A helical protein surface that mixes oily side chains with charged and polar ones poses a chemical problem: a binder must cover the former without stripping water from the latter and leaving them unpartnered. The site considered here, on an isoprenyl transferase from Streptomycetaceae, is such a surface, and the binder is a 121-residue nanobody.

Target sequence: MNAGGPRHVGIVLDGNRRWAKERGLSPSDGHRIGFGRIPQVLSWCEESGIPLVTLWMLSTENLRRDPAEVEALMEIITGAVLQLSWAGRWRIRHLGEGDALPPRVAQAVRHAEQASADAPDTLTVNLAIAYGGRREIASAVRRLLGGWAREGVPADEAAKLLTVEDLSRAISGGQPDPDLLIRTSGERRSSGFLLWGGVGAELWFTPTYWPDFTRQHLTQALTHYREAHRR

Starting nanobody: EVQLVESGGGLVQPGGSLRLSCAASGFTDDDLLESWVRQAPGKGLEWVATISVRSLLIDYVDSVKGRFTISRDNAKKSLYLQMNSLRAEDTAVYYCAKFVFDPDGEIRVYRGQGTLVTVSS

A model of the two together, with the target as the first chain:
């Protein structure tokens, strides 16, 4: 039991491109190295007793970048996702708009969920890929309304059925809401990451770029959380 | 049909080097990811290294970083693992693995029969 620590940590993996630029490397090099950090950081989270981590790997806005960069990024993400699932250490779940992804990438993500279903449940990892917080909310509403329509509920009655609690369950999928959100690279905003569930989350920001994220940064974020929740 | 054949294993002293090869045949151009995994005597499979089709993702388990280098030659349909500074704990059967799309659009993972690496005085 992780007494006093966060139950669900969300991380915005920011700064890969800037990290690469400072070193004379391509954006693809930055993404490769940054996503290569994920297994080590997940190991630190597991050792700290955190049972659920959500990683923002790709926003829906990232899909609008230069086509050559997006193509390279899709290969890197596909490889990272498949490698994580095949390692067999953690359960992998996808958050995001699978339909916004190229079919092969969407299939790799679906495969990763299936292949990791039997992994130990000491740590579950949500991979937010083609994810946007407002899109997540809209999708949850569409699912609820669609379900009620299939049960024959008229639209005006469905509107009366839609509650904060229904929407929270549809978004969370039974997972606890995030209680700590971490963002690297100095930006001090959520950009819609875990927008619905993160309303009560403690926020921790670091100017460090994601590829340089260390165990000490994680420890600092956890200490911050615990001090904010001492009572 | 599709086939992965590893080679290059053998007996080597600690501190020595080996280069493993994996030849793929019967596959189309639908590959996504290739990996090396190993199984030490009495142990489960351990992931060692991964490389994507254009080598844009390359990653290693921590215990081999700096000592092992994964590479691929797409024209020869071959995967390689250069192993330097070998240690006794690297003793294992090494397998290559390949993630591909099958004709049904599903991802399949294929694995070879393995090649034995023994690191011993």
């Amino acid at each position: 039991m992780n007494a006093g620590g966060p139950r669900h940590v969300g991380i915005v993996l920011d700064g890969n491109r800037r990290w690469a630029k400072e070193r004379g490397l391509s954006p693809s090099d930055g993404h490769r190295i940054g996503f290569g950090r994920i297994p080590q950081v997940l190991s630190w989270c597991e050792e700290s007793g955190i049972p659920l981590v959500t990683l923002w790997m790709l926003s829906t806005e990232n899909l609008r970048r230069d086509p050559a960069e997006v193509e390279a990024l899709m290969e890197i993400i596909t490889g990272a996702v498949l490698q994580l699932s095949w390692a067999g250490r953690w359960r992998i779940r996808h958050l995001g708009e699978g339909d916004a992804l190229p079919p092969r990438v969407a299939q790799a993500v679906r495969h990763a969920e299936q292949a990791s279903a039997d992994a130990p449940d000491t740590l579950t990892v949500n991979l937010a890929i083609a994810y946007g917080g407002r899109r997540e909310i809209a999708s949850a509403v569409r699912r609820l309304l669609g379900g009620w329509a299939r049960e024959g509920v008229p639209a005006d009655e469905a509107a009366k059925l839609l509650t904060v609690e229904d929407l929270s369950r549809a978004i969370s999928g039974g997972q606890p809401d995030p209680d700590l959100l971490i963002r690297t690279s100095g930006e001090r905003r959520s950009s819609g990451f875990l927008l619905w569930g993160g309303v009560g989350a403690e926020l921790w920001f670091t100017p460090t770029y994601w590829p340089d994220f260390t165990r000490q940064h994680l420890t600092q974020a956890l200490t911050h959380y615990r001090e904010a929740h001492r009572r | 049909e599709v086939q992965l054949v590893e080679s290059g294993g053998g007996l080597v002293q600690p501190g020595g080097s080996l280069r493993l090869s994996c030849a793929a045949s019967g596959f189309t151009d639908d590959d996504l990811l290739e990996s090396w995994v190993r199984q030490a005597p009495g142990k489960g499979l351990e992931w060692v290294a991964t490389i994507s089709v254009r080598s844009l993702l390359i990653d290693y388990v921590d215990s081999v970083k700096g000592r092992f280098t994964i590479s691929r030659d797409n024209a020869k349909k071959s995967l390689y693992l250069q192993m330097n500074s070998l240690r006794a704990e690297d003793t294992a059967v090494y397998y290559c693995a390949k993630f591909v799309f099958d004709p049904d659009g599903e991802i399949r993972v294929y694995r070879g029969q393995g090649t034995l690496v023994t690191v011993s005085s």

All structures and outcomes here come from computation, and none is a measurement. Each trial mutates the current lead, initially the starting nanobody, and is compared with it. Mutated residues always belong to the binder and their contact partners to the target. Numbering runs sequentially along each chain and follows no antibody scheme.

Trial 1. Binder Arg54 packs against target Glu75, forming a salt bridge and a backbone hydrogen bond, while Glu106 hydrogen-bonds to target Gln107. What happens to affinity when R54I and E106D are introduced?

Prediction: Affinity falls sharply, and no reliable binding pose emerges. Isoleucine cannot form the salt bridge and aspartate has a shorter reach, so either mutation could be responsible.

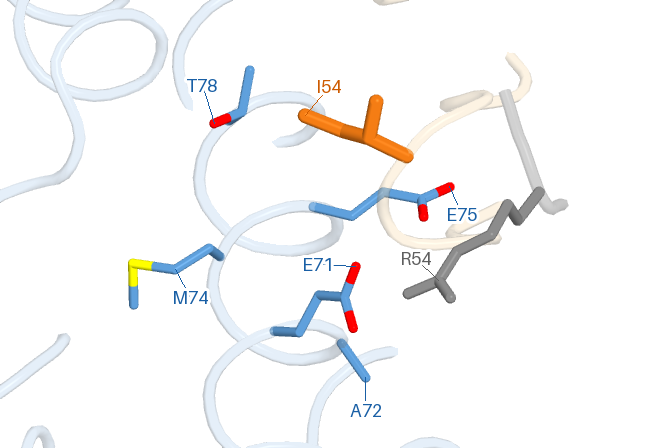
R54I laid onto the lead's pose near target Glu71 and Glu75, with the old side chain gray, the new one orange and target residues blue. Dashes in these pictures mark polar contacts in a single prediction; some don't hold up in repeat predictions, and the text doesn't count them.

Trial 2. Binder Leu56 rests on target Ala72, Glu75 and Ile76, and Phe99 on target Leu82 and Trp86. Should I prioritize L56I with F99V when choosing binders to make?

Prediction: No, deprioritize it; expected binding falls steeply. The variant cannot be placed with confidence. Both positions remain hydrophobic, which suggests that branching or size matters at one or both.

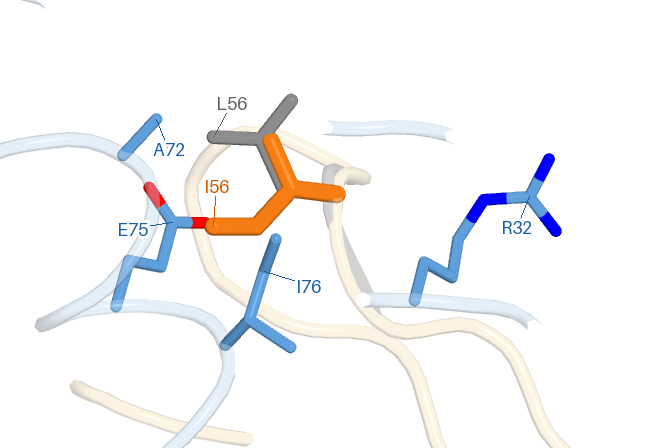
L56I laid onto the lead's pose beside target Ala72, Glu75 and Ile76.

Trial 3. Binder Phe101 lies against target Arg104 and Gln107, and Ile107 against target Gln107, Ala108 and His111. What consequence do F101Y and I107S have for binding?

Prediction: Binding becomes much weaker, with no dependable model of the complex. Serine probably gives up isoleucine's packing, although the added tyrosine hydroxyl may also cost something.

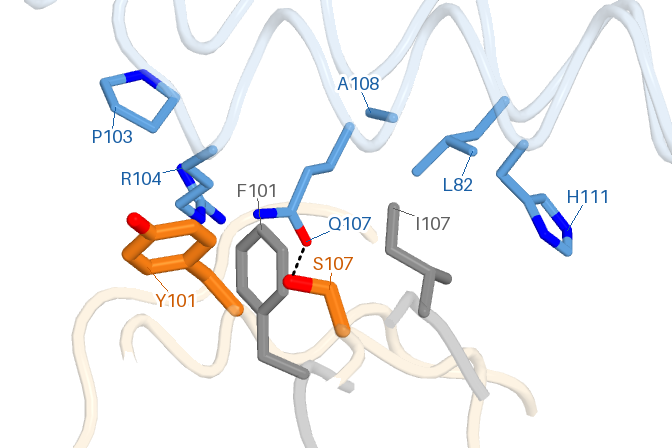
I107S and F101Y with target Arg104, Gln107, Ala108 and His111.

Trial 4. Binder Arg54 pairs with target Glu75, and the small Ala97 touches target Trp86. Is binding preserved in the variant carrying R54W and A97W?

Prediction: No, modelled binding is greatly reduced, and the pose is uncertain. Losing the positive charge at 54 or crowding a large ring into position 97 could each explain this.

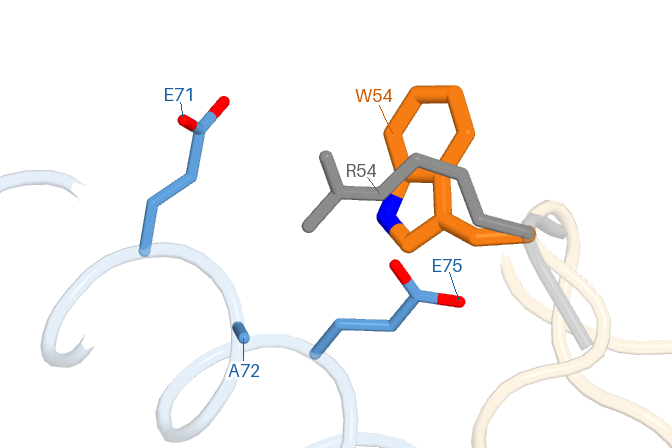
R54W laid onto the lead's pose near target Glu71, Ala72 and Glu75.

Trial 5. Binder Leu57 sits over target Gly79, while Phe101 meets target Arg104 and Gln107. What happens to affinity with L57N and F101W?

Prediction: Affinity drops a long way, and no convincing pose is found. Asparagine may be too polar for its surroundings, or tryptophan too bulky; this pair cannot separate the two.

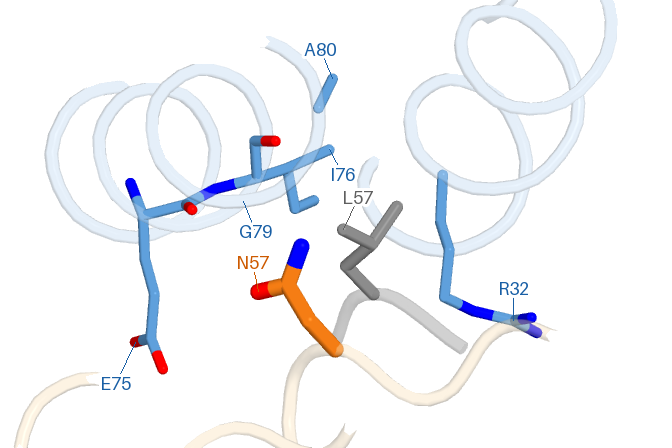
L57N with target Ile76, Gly79 and Ala80.

Trial 6. The packing partner of binder Leu57 is still target Gly79. Should I prioritize L57F on its own?

Prediction: Yes, prioritize it; computed binding rises. Phe57 spreads across target Ile76, Gly79, Ala80 and Gln83, although binder Leu33 loses its contact with Gly79. Glycine leaves a shallow hollow on a helix, and a flat ring probably covers it better than leucine does. L57F is carried forward in the current lead.

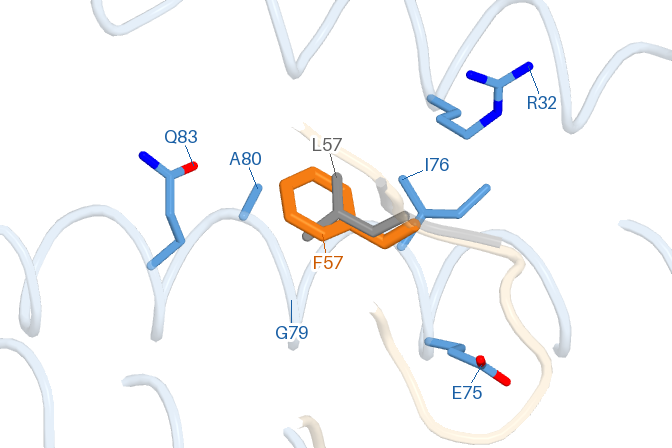
L57F with target Ile76, Gly79, Ala80 and Gln83.

Trial 7. Binder Asp30 forms a salt bridge with target Arg104, and Leu56 covers target Ala72, Glu75 and Ile76. What do D30G and L56G together do to binding?

Prediction: Binding becomes far weaker, leaving no trustworthy pose. The glycines remove a charge and a hydrophobic side chain, and may also loosen the CDR1 and CDR2 binding loops.

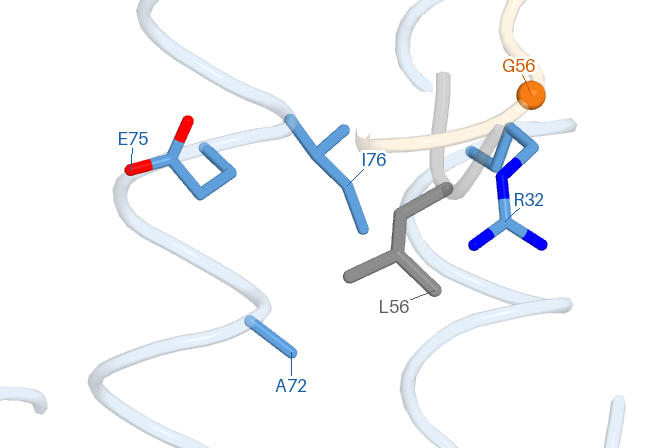
L56G with target Ala72, Glu75 and Ile76.

Trial 8. Binder Asp30 pairs with target Arg104, while Gly105 only grazes target Gln107. Is binding preserved with D30E and G105S?

Prediction: No, it is expected to be much reduced. Glu30 keeps the salt bridge and packs against Arg104, Ser105 still grazes Gln107, and binder Phe57 loses contact with target Ile76. These modest shifts do not readily explain so large a loss.

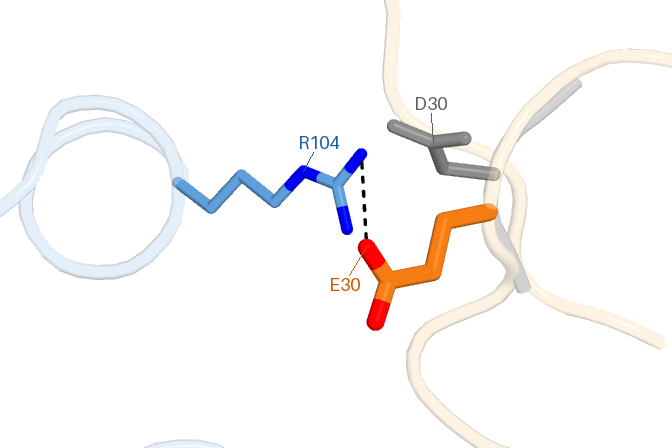
D30E beside target Arg104.

Trial 9. Binder Phe57 covers target Ile76, Gly79, Ala80 and Gln83, and Phe101 leans on target Arg104 and Gln107. What happens to affinity when F57Y and F101L are introduced?

Prediction: Affinity rises. Both new residues keep the same partners, and binder Leu33 regains target Gly79. Tyrosine's hydroxyl may suit a partly exposed position, or leucine may fit more easily, but neither can be credited alone. Both mutations enter the current lead.

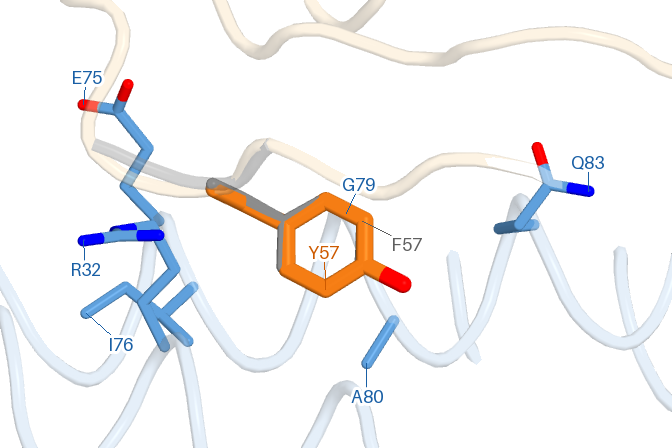
F57Y with target Ile76, Gly79, Ala80 and Gln83.

Trial 10. Binder Ile107, in the CDR3 loop, nestles against target Gln107, Ala108 and His111. Does I107Y deserve priority among binders to make?

Prediction: No, deprioritize it; modelled binding falls sharply. Yet Tyr107 keeps those partners and adds a hydrogen bond to the backbone of target Arg104, while binder Arg54 gains contact with target Glu71. The contacts do not explain the loss; accommodating the larger ring may impose strain.

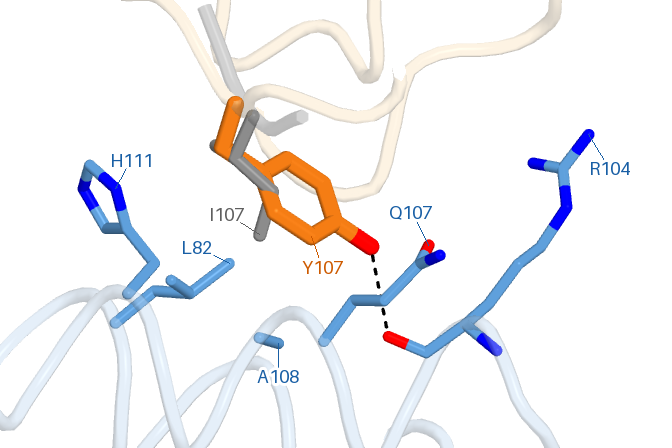
I107Y with target Arg104, Gln107, Ala108 and His111.

Trial 11. In the current lead, Ile58 just brushes target Arg32, and Glu106 scarcely reaches target Arg110. What consequence do I58Q and E106P have for binding?

Prediction: Binding becomes much weaker. Gln58 remains marginal and Pro106 has no stable partner. Binder Ile107 gains target Leu82, but Phe99 loses it and Ala97 loses target Trp86. Proline may reshape CDR3, though glutamine could contribute to the loss too.

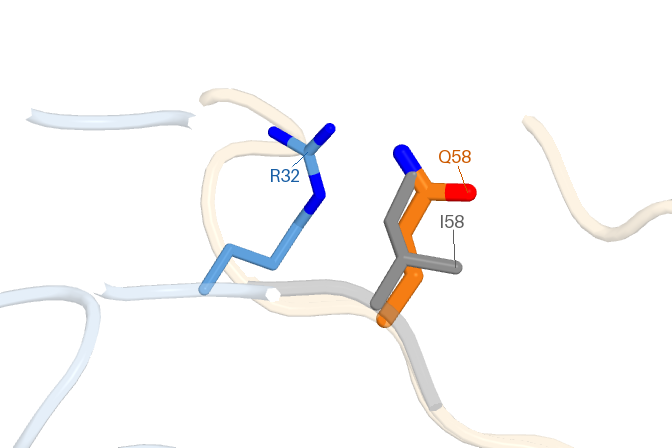
I58Q beside target Arg32.

Trial 12. Binder Arg54 holds its salt bridge to target Glu75, and Ile107 contacts target Gln107, Ala108 and His111. Is binding preserved when R54V accompanies I107Y?

Prediction: No, computed binding is greatly reduced. Val54 keeps the packing and backbone hydrogen bond to Glu75 but lacks the salt bridge. Tyr107 adds target Leu82 and a hydrogen bond to the Ala108 backbone. Elsewhere, the backbone of binder Leu56 bonds to Glu75, and Ala97 leaves target Trp86. Since I107Y fares badly alone, the cost of R54V is unclear.

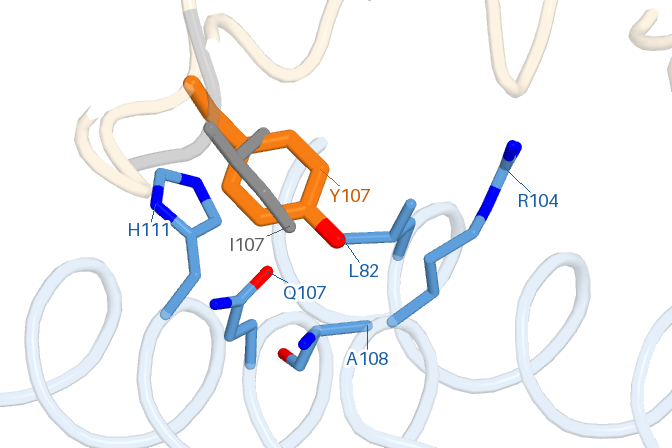
I107Y with target Leu82, Gln107, Ala108 and His111.

Trial 13. Binder Ser52 touches and hydrogen-bonds to target Glu75, and Ala97 abuts target Trp86. What happens to affinity with S52K and A97V?

Prediction: Affinity falls steeply, and the complex has no reliable pose. Lysine complements glutamate in charge but may be too long for serine's place, and valine may crowd Trp86.

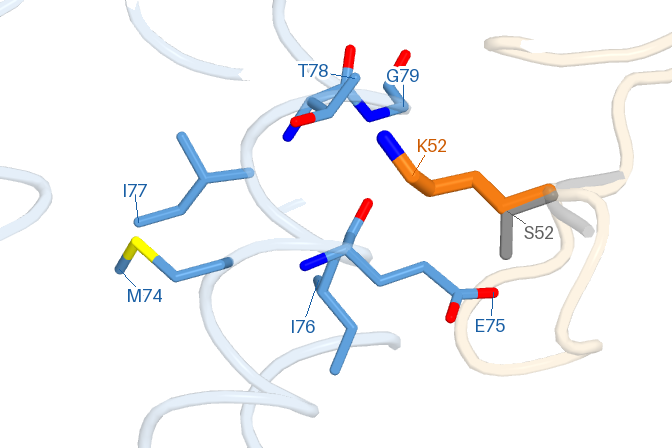
S52K laid onto the lead's pose near target Glu75, Thr78 and Gly79.

Trial 14. Binder Leu33, in CDR1, lies on target Gly79 and Leu82. Should I put L33R high on the list to make?

Prediction: No, expected binding falls a long way, with no credible pose. Arginine probably brings a long, charged side chain into a close nonpolar contact that cannot compensate for its lost water.

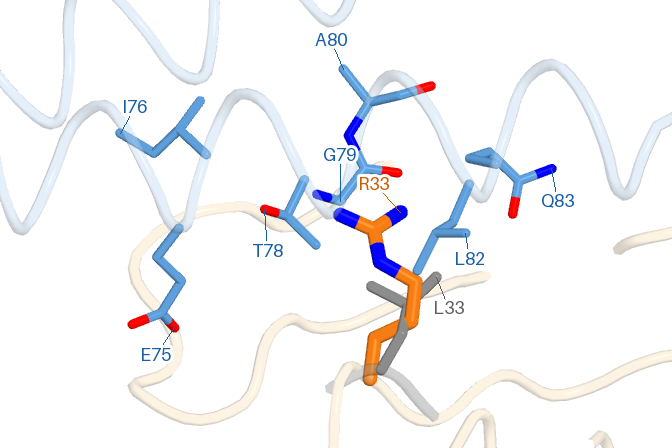
L33R laid onto the lead's pose near target Gly79, Leu82 and Gln83.

Trial 15. Binder Val53 hydrogen-bonds through its backbone to target Glu75, and Leu101 rests on target Arg104 and Gln107. How do V53K and L101D affect binding?

Prediction: Binding becomes far weaker. Lys53 retains the backbone bond, but Asp101 touches only Arg104, without a salt bridge, and binder Phe99 loses target Leu82. Reduced CDR3 packing is a plausible cause, although the lysine may share responsibility.

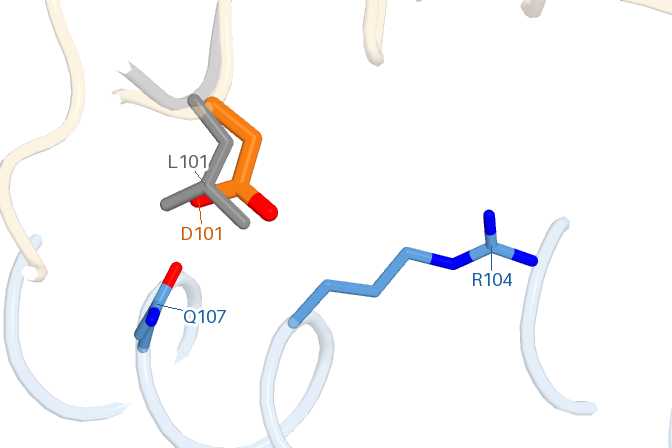
L101D with target Arg104 and Gln107.

Trial 16. Binder Ile58 makes glancing contact with target Arg32, and Val109 sits against target Trp86. Is binding preserved in the variant with I58F and V109H?

Prediction: It is preserved and improved. Phe58 now packs against Arg32, and His109 stays on Trp86. Binder Leu32 gains target Thr78 and Phe99 gains target His111, while Tyr57 loses target Gln83 and Ala97 loses Trp86. Rings can lie favorably against arginine and tryptophan, so either mutation may help. Both join the current lead.

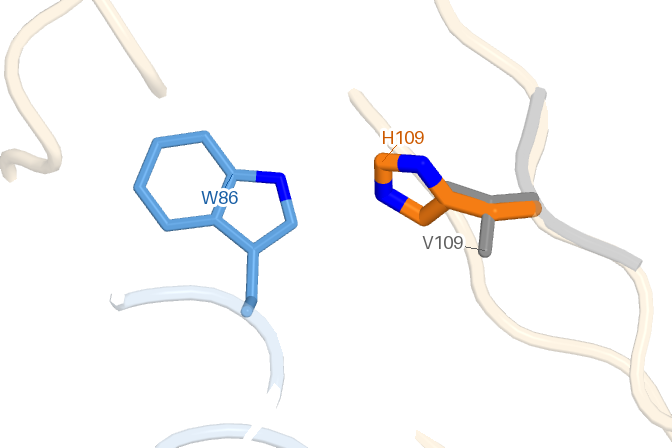
V109H beside target Trp86.

Trial 17. Binder Phe58 lies against target Arg32, and Gly105 makes a backbone hydrogen bond to target Gln107. What happens to affinity when F58Q and G105Y are introduced?

Prediction: Affinity falls. Gln58 hardly reaches Arg32, and Tyr105 trades the hydrogen bond for packing against target Pro103 and Gln107. That packing apparently fails to repay what is lost at one or both positions, and the current lead stands.

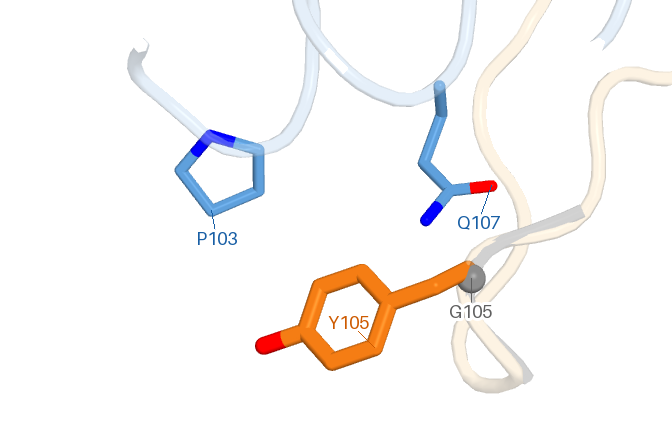
G105Y with target Pro103 and Gln107.

The best design overall is the lead from trial 16, which differs from the start by L57Y, I58F, F101L and V109H. It ranks far above the start, and its interface is predicted with confidence.

Final sequence: EVQLVESGGGLVQPGGSLRLSCAASGFTDDDLLESWVRQAPGKGLEWVATISVRSLYFDYVDSVKGRFTISRDNAKKSLYLQMNSLRAEDTAVYYCAKFVLDPDGEIRHYRGQGTLVTVSS

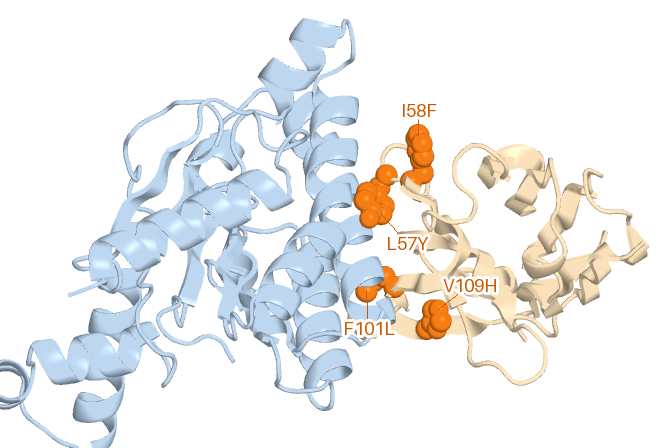
The whole final complex, with the target pale blue, the binder pale orange and side chains that differ from the start as orange spheres.

For this target, the predictions favor close, largely hydrophobic cover of Gly79, Leu82 and Trp86, supplied by binder Leu32, Leu33, Phe99 and His109 with framework Val37 and Trp47. They favor an aromatic ring at binder position 57, over target Ile76, Gly79 and Ala80, the only gain isolated by a single mutation. Tyr57 with Leu101, and Phe58 with His109, are supported as pairs.

Around that center, the favored binder meets target Glu75 with a small Ser52, the backbones of positions 53 and 54, the charge of Arg54 and the packing of Leu56. Along the target helix from Arg104 to His111, it places medium-sized aliphatic side chains, Leu101 and Ile107, and keeps Gly105 with its backbone hydrogen bond.

The clearest things to avoid in the binder are arginine at 33 and tyrosine at 107. Paired mutations also caution, less decisively, against enlarging 52, 97 or 105, shrinking 56 or 99, removing the charge at 54, or placing aspartate at 101 or proline at 106. Fit appears to matter more to these predictions than extra contacts or an opposite charge placed nearby.